# Substitutions in a nanobody against a bacterial Hsp20 family protein

Target, an Hsp20 family protein: MADGLDLDEMIQRFRDRAHAVKSRPLPPIAGEERARFVRQAQLDYQDYAIIGDAEASLEDGILTLRIDLRHNAED

Starting nanobody: QVQLQESGGGLVQAGGSLRLSCTTSGFIFKRFTLSWFRQAPGEEREFVGEIDWSSGSTRYADSVKGRFTISRDNAKNTFYLQMNSLKTEDTAVYYCARSYLGGGRDDEDYYHPWGQGTQVTVSS

Structure prediction before any mutation:
């Protein structure tokens, strides 16, 4: 079952998706439609980047993602 | 839901100083840019400056560079705009806004959410 599932590679694919969102070209639209498009892209970035920060483990067939969403100054 | 609220606006004489605050509430994922914009009557919103949450790096519009400083206080979830050597041309409603995509961008469509704005009036 776990053949081909590499946790580090899976998480990296989410980081890659987050990066790709930042490079996404905007279509030639204007006004509120443009704003909605960019807002959705920001949500996509957030979702992918959150998962990209996960510590992942797979034990007894259970995949666990631990994600620290605190933004304290320890950075 | 994330909310932004500006405060600290008011009336100040030219040459004076004023500090604005932008308080964030709700859940906030790191890796964003917080920016200040301003809008004078009859004009479009104008970029003032930004701070990257992660690095603390800042960038400013040429019209305010050297006079305005952006900082943050992570413990209070608050960002500041320190405005020194104020000029009558600085009179405007000042807004803070967030972007996950927008570091280095002056385009207001890249920012969501926005605060309600706070009025700064600089008298001669």
């Amino acid at each position: 079952m776990a053949d081909g599932l590499d946790l580090d590679e899976m998480i990296q694919r989410f980081r890659d998706r987050a990066h790709a969102v930042k490079s996404r070209p905007l279509p030639p639209i204007a006004g509120e439609e443009r704003a909605r498009f960019v807002r959705q892209a920001q949500l996509d970035y957030q979702d992918y980047a959150i998962i990209g920060d996960a510590e992942a483990s797979l034990e007894d067939g259970i995949l666990t993602l631990r994600i620290d969403l605190r933004h304290n100054a320890e950075d | 839901q994330v909310q932004l609220q500006e405060s600290g606006g008011g009336l100040v004489q030219a040459g004076g100083s004023l500090r604005l605050s932008c308080t964030t509430s709700g859940f906030i994922f790191k890796r964003f840019t917080l920016s200040w914009f301003r809008q004078a009557p009859g004009e479009e919103r104008e970029f003032v400056g930004e701070i990257d949450w992660s690095s603390g790096s800042t960038r400013y519009a040429d019209s305010v560079k050297g006079r305005f400083t952006i900082s943050r206080d992570n413990a209070k979830n608050t960002f500041y705009l320190q405005m020194n050597s104020l000029k009558t041309e600085d009179t405007a409603v000042y807004y803070c806004a967030r972007s996950y995509l927008g570091g280095g961008r002056d385009d207001e469509d890249y920012y969501h959410p926005w605060g309600q704005g706070t009025q700064v009036t600089v008298s001669s």

Residues are numbered sequentially along each chain, not by an antibody scheme. All structures and effects on binding were computed rather than measured.

The site was mostly helical. The binder's CDR1 loop lay against target Ala49, Ile50, Asp53 and Leu69, and CDR2 touched target His71. CDR3 covered target Val21, Lys22, Gln42 and Tyr45 and reached two positively charged target residues, Arg34 and Arg39.

Each variant was made from, and compared with, the reference: the best design so far, initially the starting nanobody.

## Tyr100→Asn/Asp109→Phe

In CDR3, Tyr100 packed against target Tyr45 and Gln46, its backbone hydrogen-bonding to Gln42, while Asp109 formed a salt bridge with target Arg34. The prediction was that replacing both weakened binding. No reliable pose emerged; losing the ring, the charge or both may have been responsible.

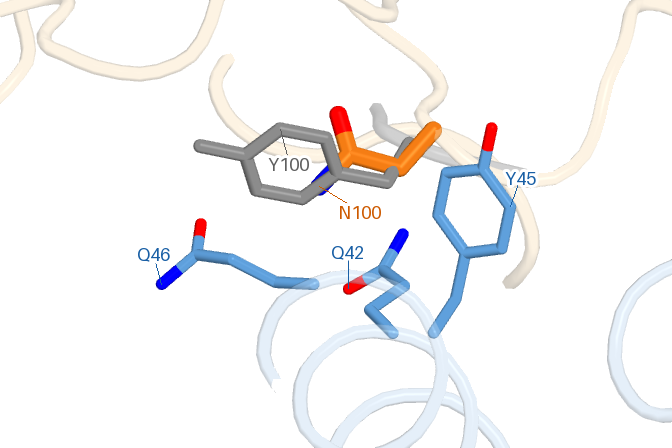
Tyr100→Asn near target Gln42, Tyr45 and Gln46, with the old side chain gray, the new one orange and target residues blue. Only one of the repeated predictions is pictured each time, with dashes for its possible hydrogen bonds; some don't hold up in repeat predictions, and the text doesn't count them.

## Phe29→Tyr

Phe29 in CDR1 rested on target Gln46, Ala49, Ile50 and Leu69. The computed consequence of adding a hydroxyl was preserved binding, so the reference stayed. Tyrosine kept that packing and hydrogen-bonded to target Asp53 and the Ala49 backbone, perhaps only repaying the cost of removing water from these groups.

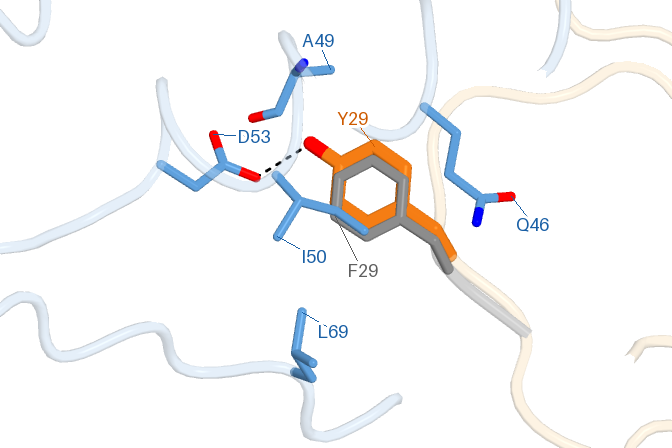
Phe29→Tyr with target Gln46, Ala49, Ile50, Asp53 and Leu69.

## Ile28→Ser/Phe29→Arg

Binder Ile28 only grazed target His71, whereas Phe29 covered the patch around target Ile50. Versus the reference, this variant was predicted to be a far weaker binder. Its placement was uncertain. A charge plausibly suited that largely nonpolar patch poorly, though neither substitution was tested alone.

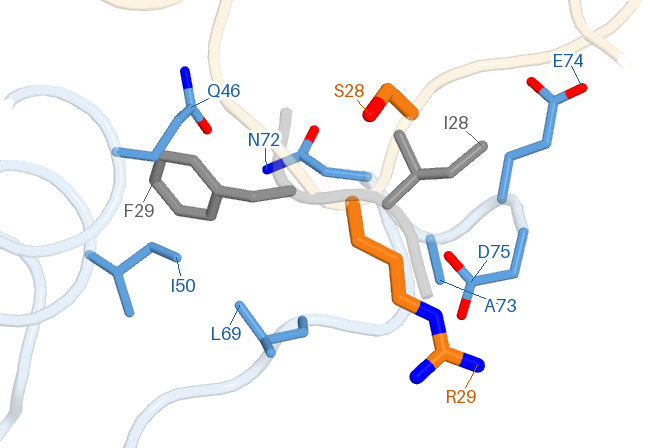
Ile28→Ser/Phe29→Arg with target residues including Gln46, Ile50 and Leu69.

## Gly102→Glu

Gly102 in CDR3 had no lasting target contact. Glutamate here tended to leave modelled binding alone and was not kept. It packed on target Lys22 and Ser23 and made a backbone-to-backbone hydrogen bond with Lys22. Losses elsewhere, at target Leu69 and Gln42, may have offset these gains.

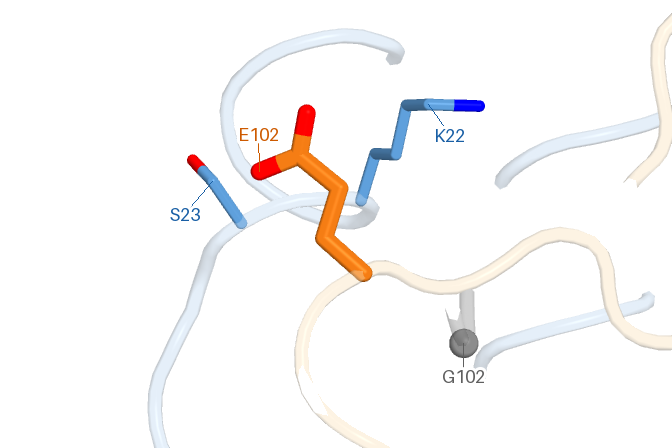
Gly102→Glu beside target Lys22 and Ser23, with the old binder laid onto the new pose.

## Arg31→Ser/Asp109→Pro/Tyr111→Val

Binder Arg31 lay on target Tyr45 and paired with Asp53; binder Asp109 paired with target Arg34, and binder Tyr111 brushed target Gln42. Swapping in all three replacements left a much weaker predicted binder. It had no dependable pose. Removing salt bridges or reshaping CDR3 could each have contributed.

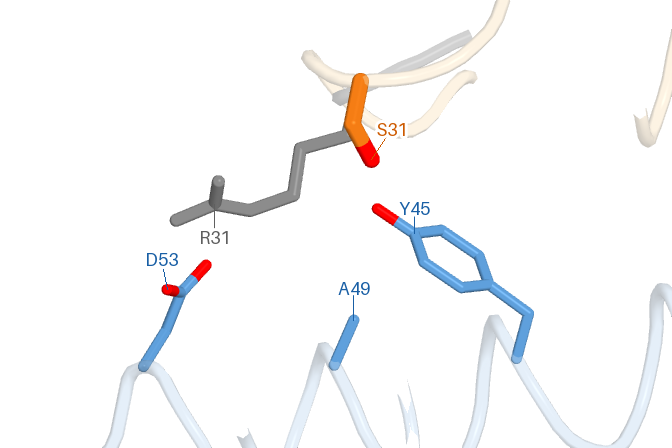
Arg31→Ser with target Tyr45, Ala49 and Asp53, the variant laid onto the reference pose.

## Ser99→Ile

Ser99 in CDR3 hydrogen-bonded to target Gln42. Isoleucine was predicted to weaken binding greatly. The complex could not be modelled with confidence. Since the Gly102→Glu variant had lost the same bond without penalty, crowding by a branched side chain seemed the likelier cause.

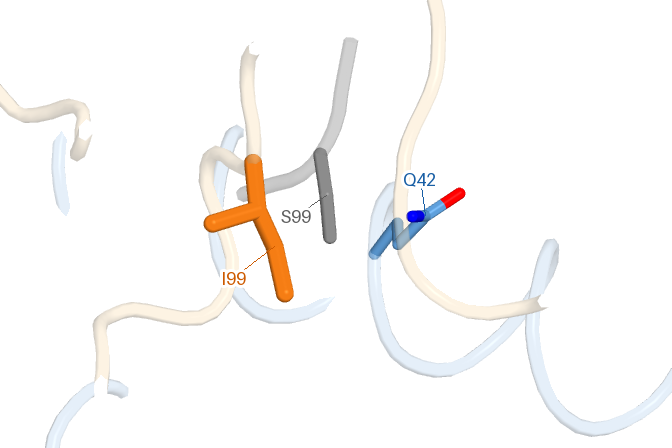
Ser99→Ile beside target Gln42.

## Lys30→Arg/Ser54→Arg

Lys30 in CDR1 skimmed target Asp53 and His71, while Ser54 in CDR2 had no consistent partner. The modelled consequence of two arginines was weakened binding. Arg30 only brushed target His71, and Arg54 found no partner. Small contact changes around target Lys22 and Gln42 did not clearly explain the result.

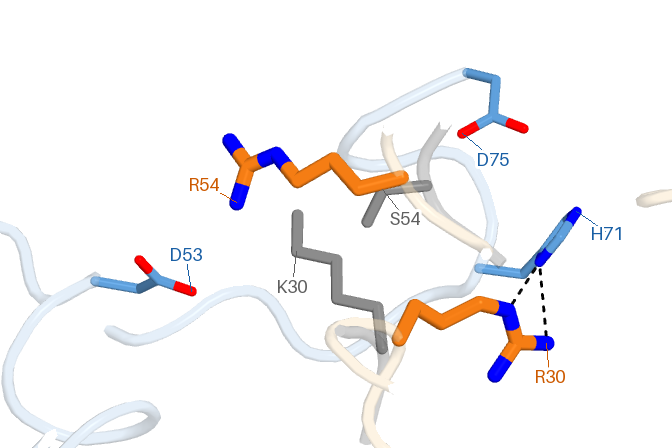
Lys30→Arg/Ser54→Arg with target Asp53, His71 and Asp75.

## Lys30→Arg/Arg31→Ile/Tyr110→Phe

Beside the binder's lightly engaged Lys30, Arg31 paired with target Asp53. Binder Tyr110 packed on target Leu26 and Val38, its backbone bonding to Gln42. Against the reference, this variant was computed to be the weaker binder. Its pose was unresolved, but isoleucine could not supply the salt bridge, which was one possible cause.

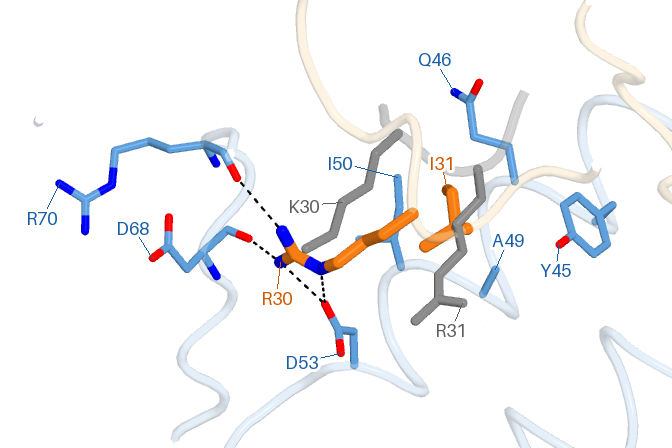
Lys30→Arg/Arg31→Ile with target residues including Tyr45, Ala49 and Asp53.

## Ser99→Tyr/His112→Lys

In CDR3, Ser99 bonded to target Gln42, and His112 packed against and hydrogen-bonded to target Arg39. Together, the substitutions sharply worsened predicted binding. No trustworthy pose was found. Tyrosine may have crowded position 99, and lysine may have repelled the target arginine.

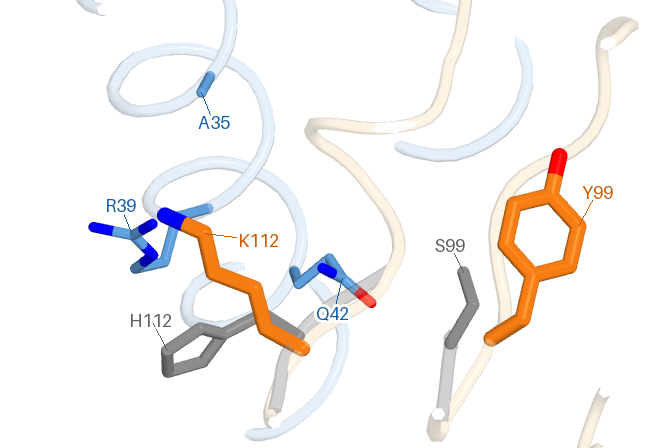
Ser99→Tyr/His112→Lys laid onto the reference pose, with target Ala35, Arg39 and Gln42.

## Phe29→Ser/Lys30→Arg/Asp109→Ser

Binder Phe29 covered the target's Ile50 patch, Lys30 sat at the interface's edge, and Asp109 paired with target Arg34. Swapping in these residues left a binder expected to be far weaker. Its contacts could not be assigned, but giving up both ring packing and a salt bridge was a plausible cause.

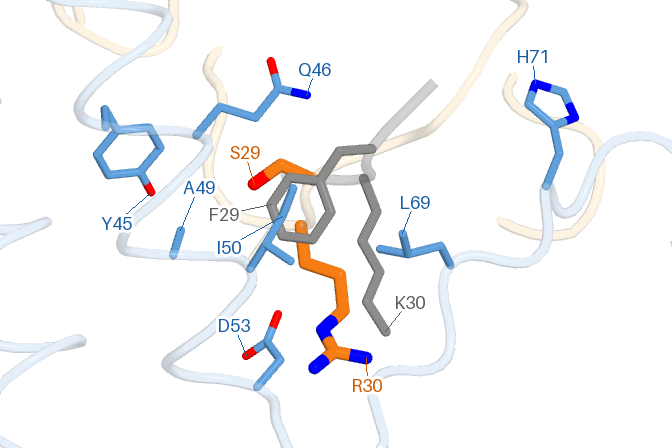
Phe29→Ser/Lys30→Arg with target residues including Ile50, Asp53 and Leu69.

## Tyr111→Thr

Tyr111 in CDR3 made only glancing contact with target Gln42. The prediction was that threonine weakened binding severely. No convincing pose remained. So slight a contact could not explain this; the ring may instead have supported the loop's shape.

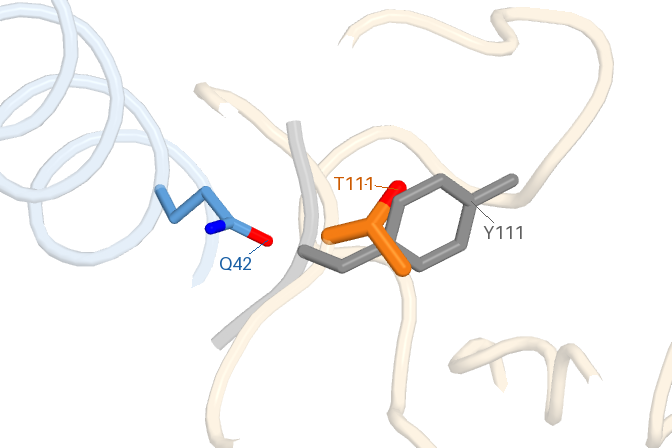
Tyr111→Thr laid onto the reference pose, near target Gln42.

## Lys30→Arg/Gly103→Pro

Binder Lys30 lightly touched target Asp53 and His71, and Gly103 in CDR3 had no stable contact. The computed consequence of this pair was strengthened binding, and the variant became the reference.

Arg30 merely grazed target Asn72 and Ala73, and Pro103 gained no partner. Nearby, however, binder Tyr100 now packed on target Gln42, and the binder's Gly102 backbone bonded to target Lys22, although packing on target Leu69 was lost. Proline restricts backbone motion and may have steadied CDR3, but its effect was not isolated.

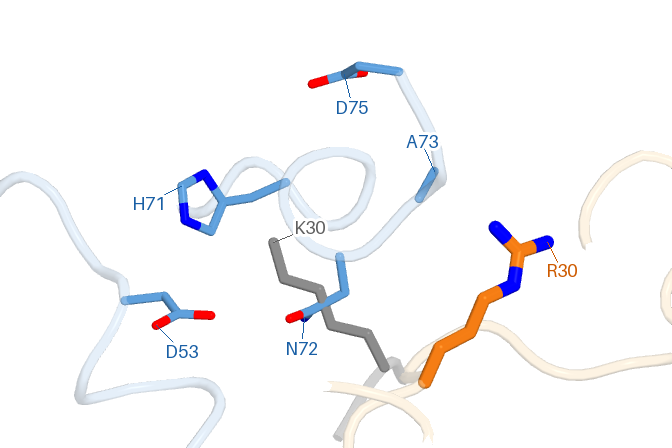
Lys30→Arg with target Asp53, His71, Asn72, Ala73 and Asp75.

## Gly102→Ser

In the new reference, binder Gly102 hydrogen-bonded through its backbone to target Lys22. Versus that design, the serine variant was the weaker predicted binder. Ser102 scarcely reached Lys22, suggesting that it disturbed the geometry of that bond.

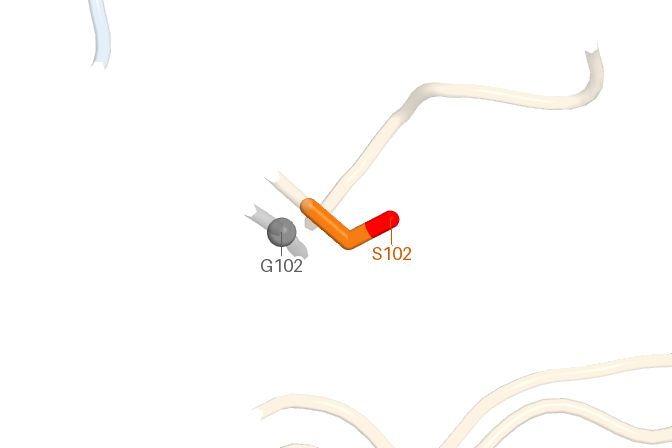
Close-up of Gly102→Ser in the binder.

## Phe29→Thr/Asp109→Trp

Binder Phe29 now lay on target Gln46, Ala49, Ile50 and Asn72, and binder Asp109 still paired with target Arg34. This combination tended to leave computed binding unchanged and was not kept.

Thr29 packed only on target Ile50, while Trp109 lay against target Gly31 and Arg34. Binder Phe27 and Ile28 also gained contacts, so new packing may have compensated for the missing ring and salt bridge.

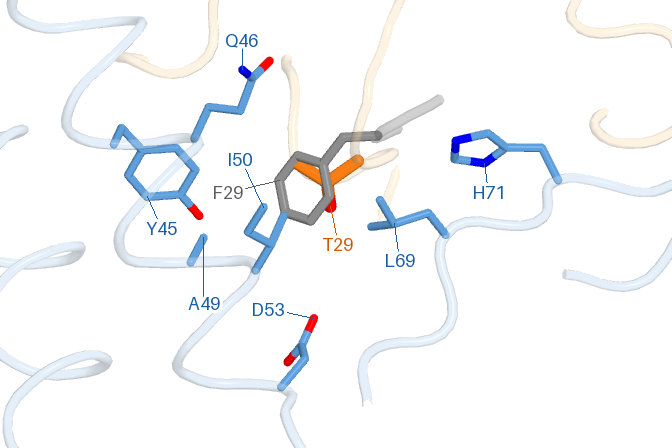
Phe29→Thr with target residues including Gln46, Ala49 and Ile50.

## Phe29→Ala/Arg98→Met/His112→Asp

Binder Phe29 occupied the target's Ile50 patch. In CDR3, Arg98 held a like charge near target Arg39, against which binder His112 packed. Swapping in the three replacements left a weaker modelled binder.

The pose shifted, Ala29 lost touch with the target, and Met98 just brushed target Gln42. Asp112 formed a salt bridge with target Arg39, but the lost CDR1 packing may have outweighed it.

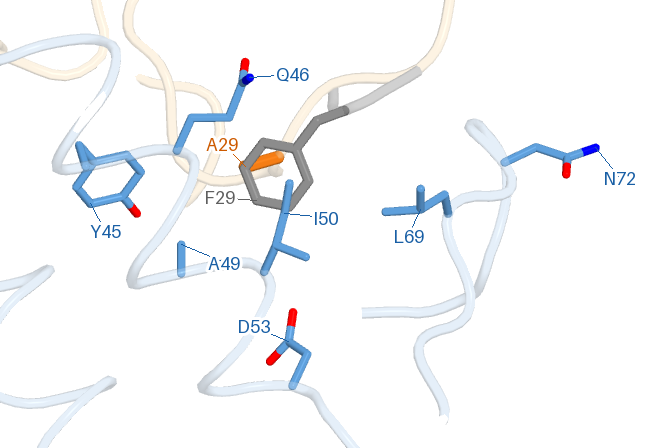
Phe29→Ala with target residues including Gln46, Ala49, Ile50 and Asn72.

## Ile28→Leu/Phe29→Tyr/His112→Asp

In the binder, Ile28 grazed target Leu69, Phe29 covered the patch around target Ile50, and His112 leaned on target Arg39. These substitutions were predicted to strengthen binding, and all three were carried into the reference.

Leu28 made no regular contact. Tyr29 packed on target Gln46, Ala49, Ile50 and Leu69 and hydrogen-bonded to Asp53, which also gained a salt bridge from binder Arg30. Asp112 paired with target Arg39, and its backbone bonded to Gln42. Matching that charge while keeping a ring at position 29 probably helped, though the credit could not be divided.

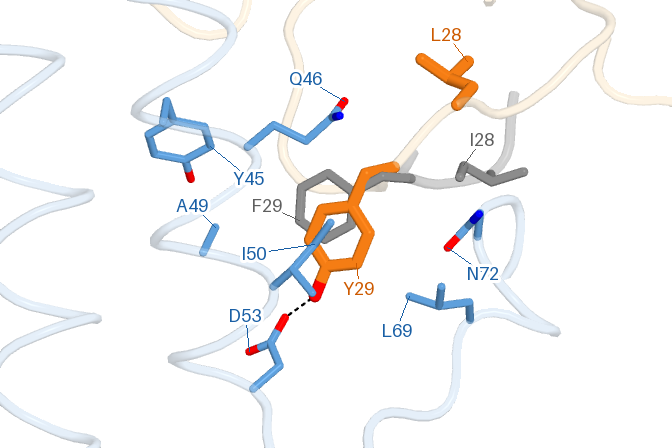
Ile28→Leu/Phe29→Tyr with target residues including Ile50, Asp53 and Leu69.

## Gly102→Glu in the updated reference

Binder Gly102 still met target Lys22 through a backbone hydrogen bond. The predicted consequence of glutamate was strengthened binding, and it was kept.

Glu102 packed on Lys22 and bonded to it backbone to backbone, with no salt bridge seen. Binder Ser99 regained its bond to target Gln42 as binder Asp112 lost its own. The same substitution had been neutral earlier, so its value apparently depended on the intervening changes, possibly the adjacent Pro103.

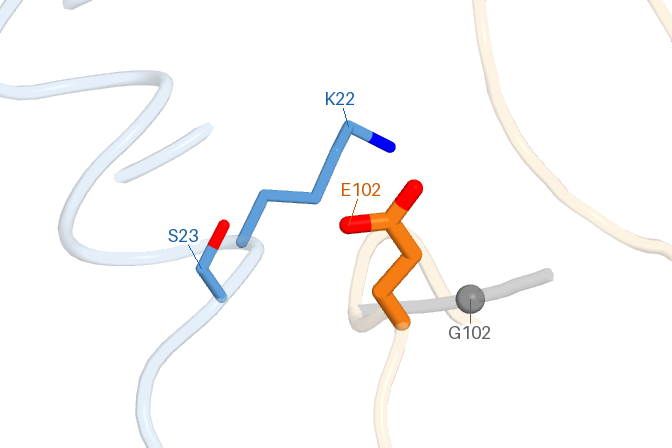
Gly102→Glu beside target Lys22 and Ser23.

## The resulting design

The best design carried Ile28→Leu/Phe29→Tyr/Lys30→Arg/Gly102→Glu/Gly103→Pro/His112→Asp. It had a confidently modelled interface and was predicted to bind far better than the starting nanobody.

Final sequence: QVQLQESGGGLVQAGGSLRLSCTTSGFLYRRFTLSWFRQAPGEEREFVGEIDWSSGSTRYADSVKGRFTISRDNAKNTFYLQMNSLKTEDTAVYYCARSYLEPGRDDEDYYDPWGQGTQVTVSS

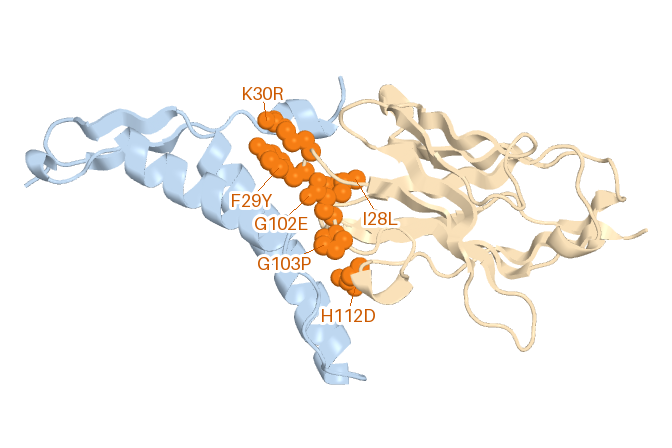
The final complex, with the target pale blue, the binder pale orange and substituted side chains as orange spheres.

## What this target wants from a binder

In CDR1, the predictions favored covering the target's Ile50 and Leu69 patch with aromatic rings at 27 and 29, and meeting target Asp53 with Tyr29, Arg30 and Arg31. A smaller residue at 29 was tolerated only once, alongside new packing elsewhere.

In CDR3, they favored a small serine at 99, with Tyr100, Leu101 and Tyr110 gathered around target Gln42. Glu102 and Pro103 suited the target stretch from Lys22 to Pro25. Acidic residues at 109 and 112 faced target Arg34 and Arg39, although only Asp109 retained a salt bridge in the final model.

The predictions argued against bulk at 99, serine at 102 and threonine in place of Tyr111, despite that tyrosine's minimal contact. Replacing binder Arg31 or Tyr100, or putting a positive charge at 29 or 112, also looked unfavorable, but that evidence came only from combined substitutions.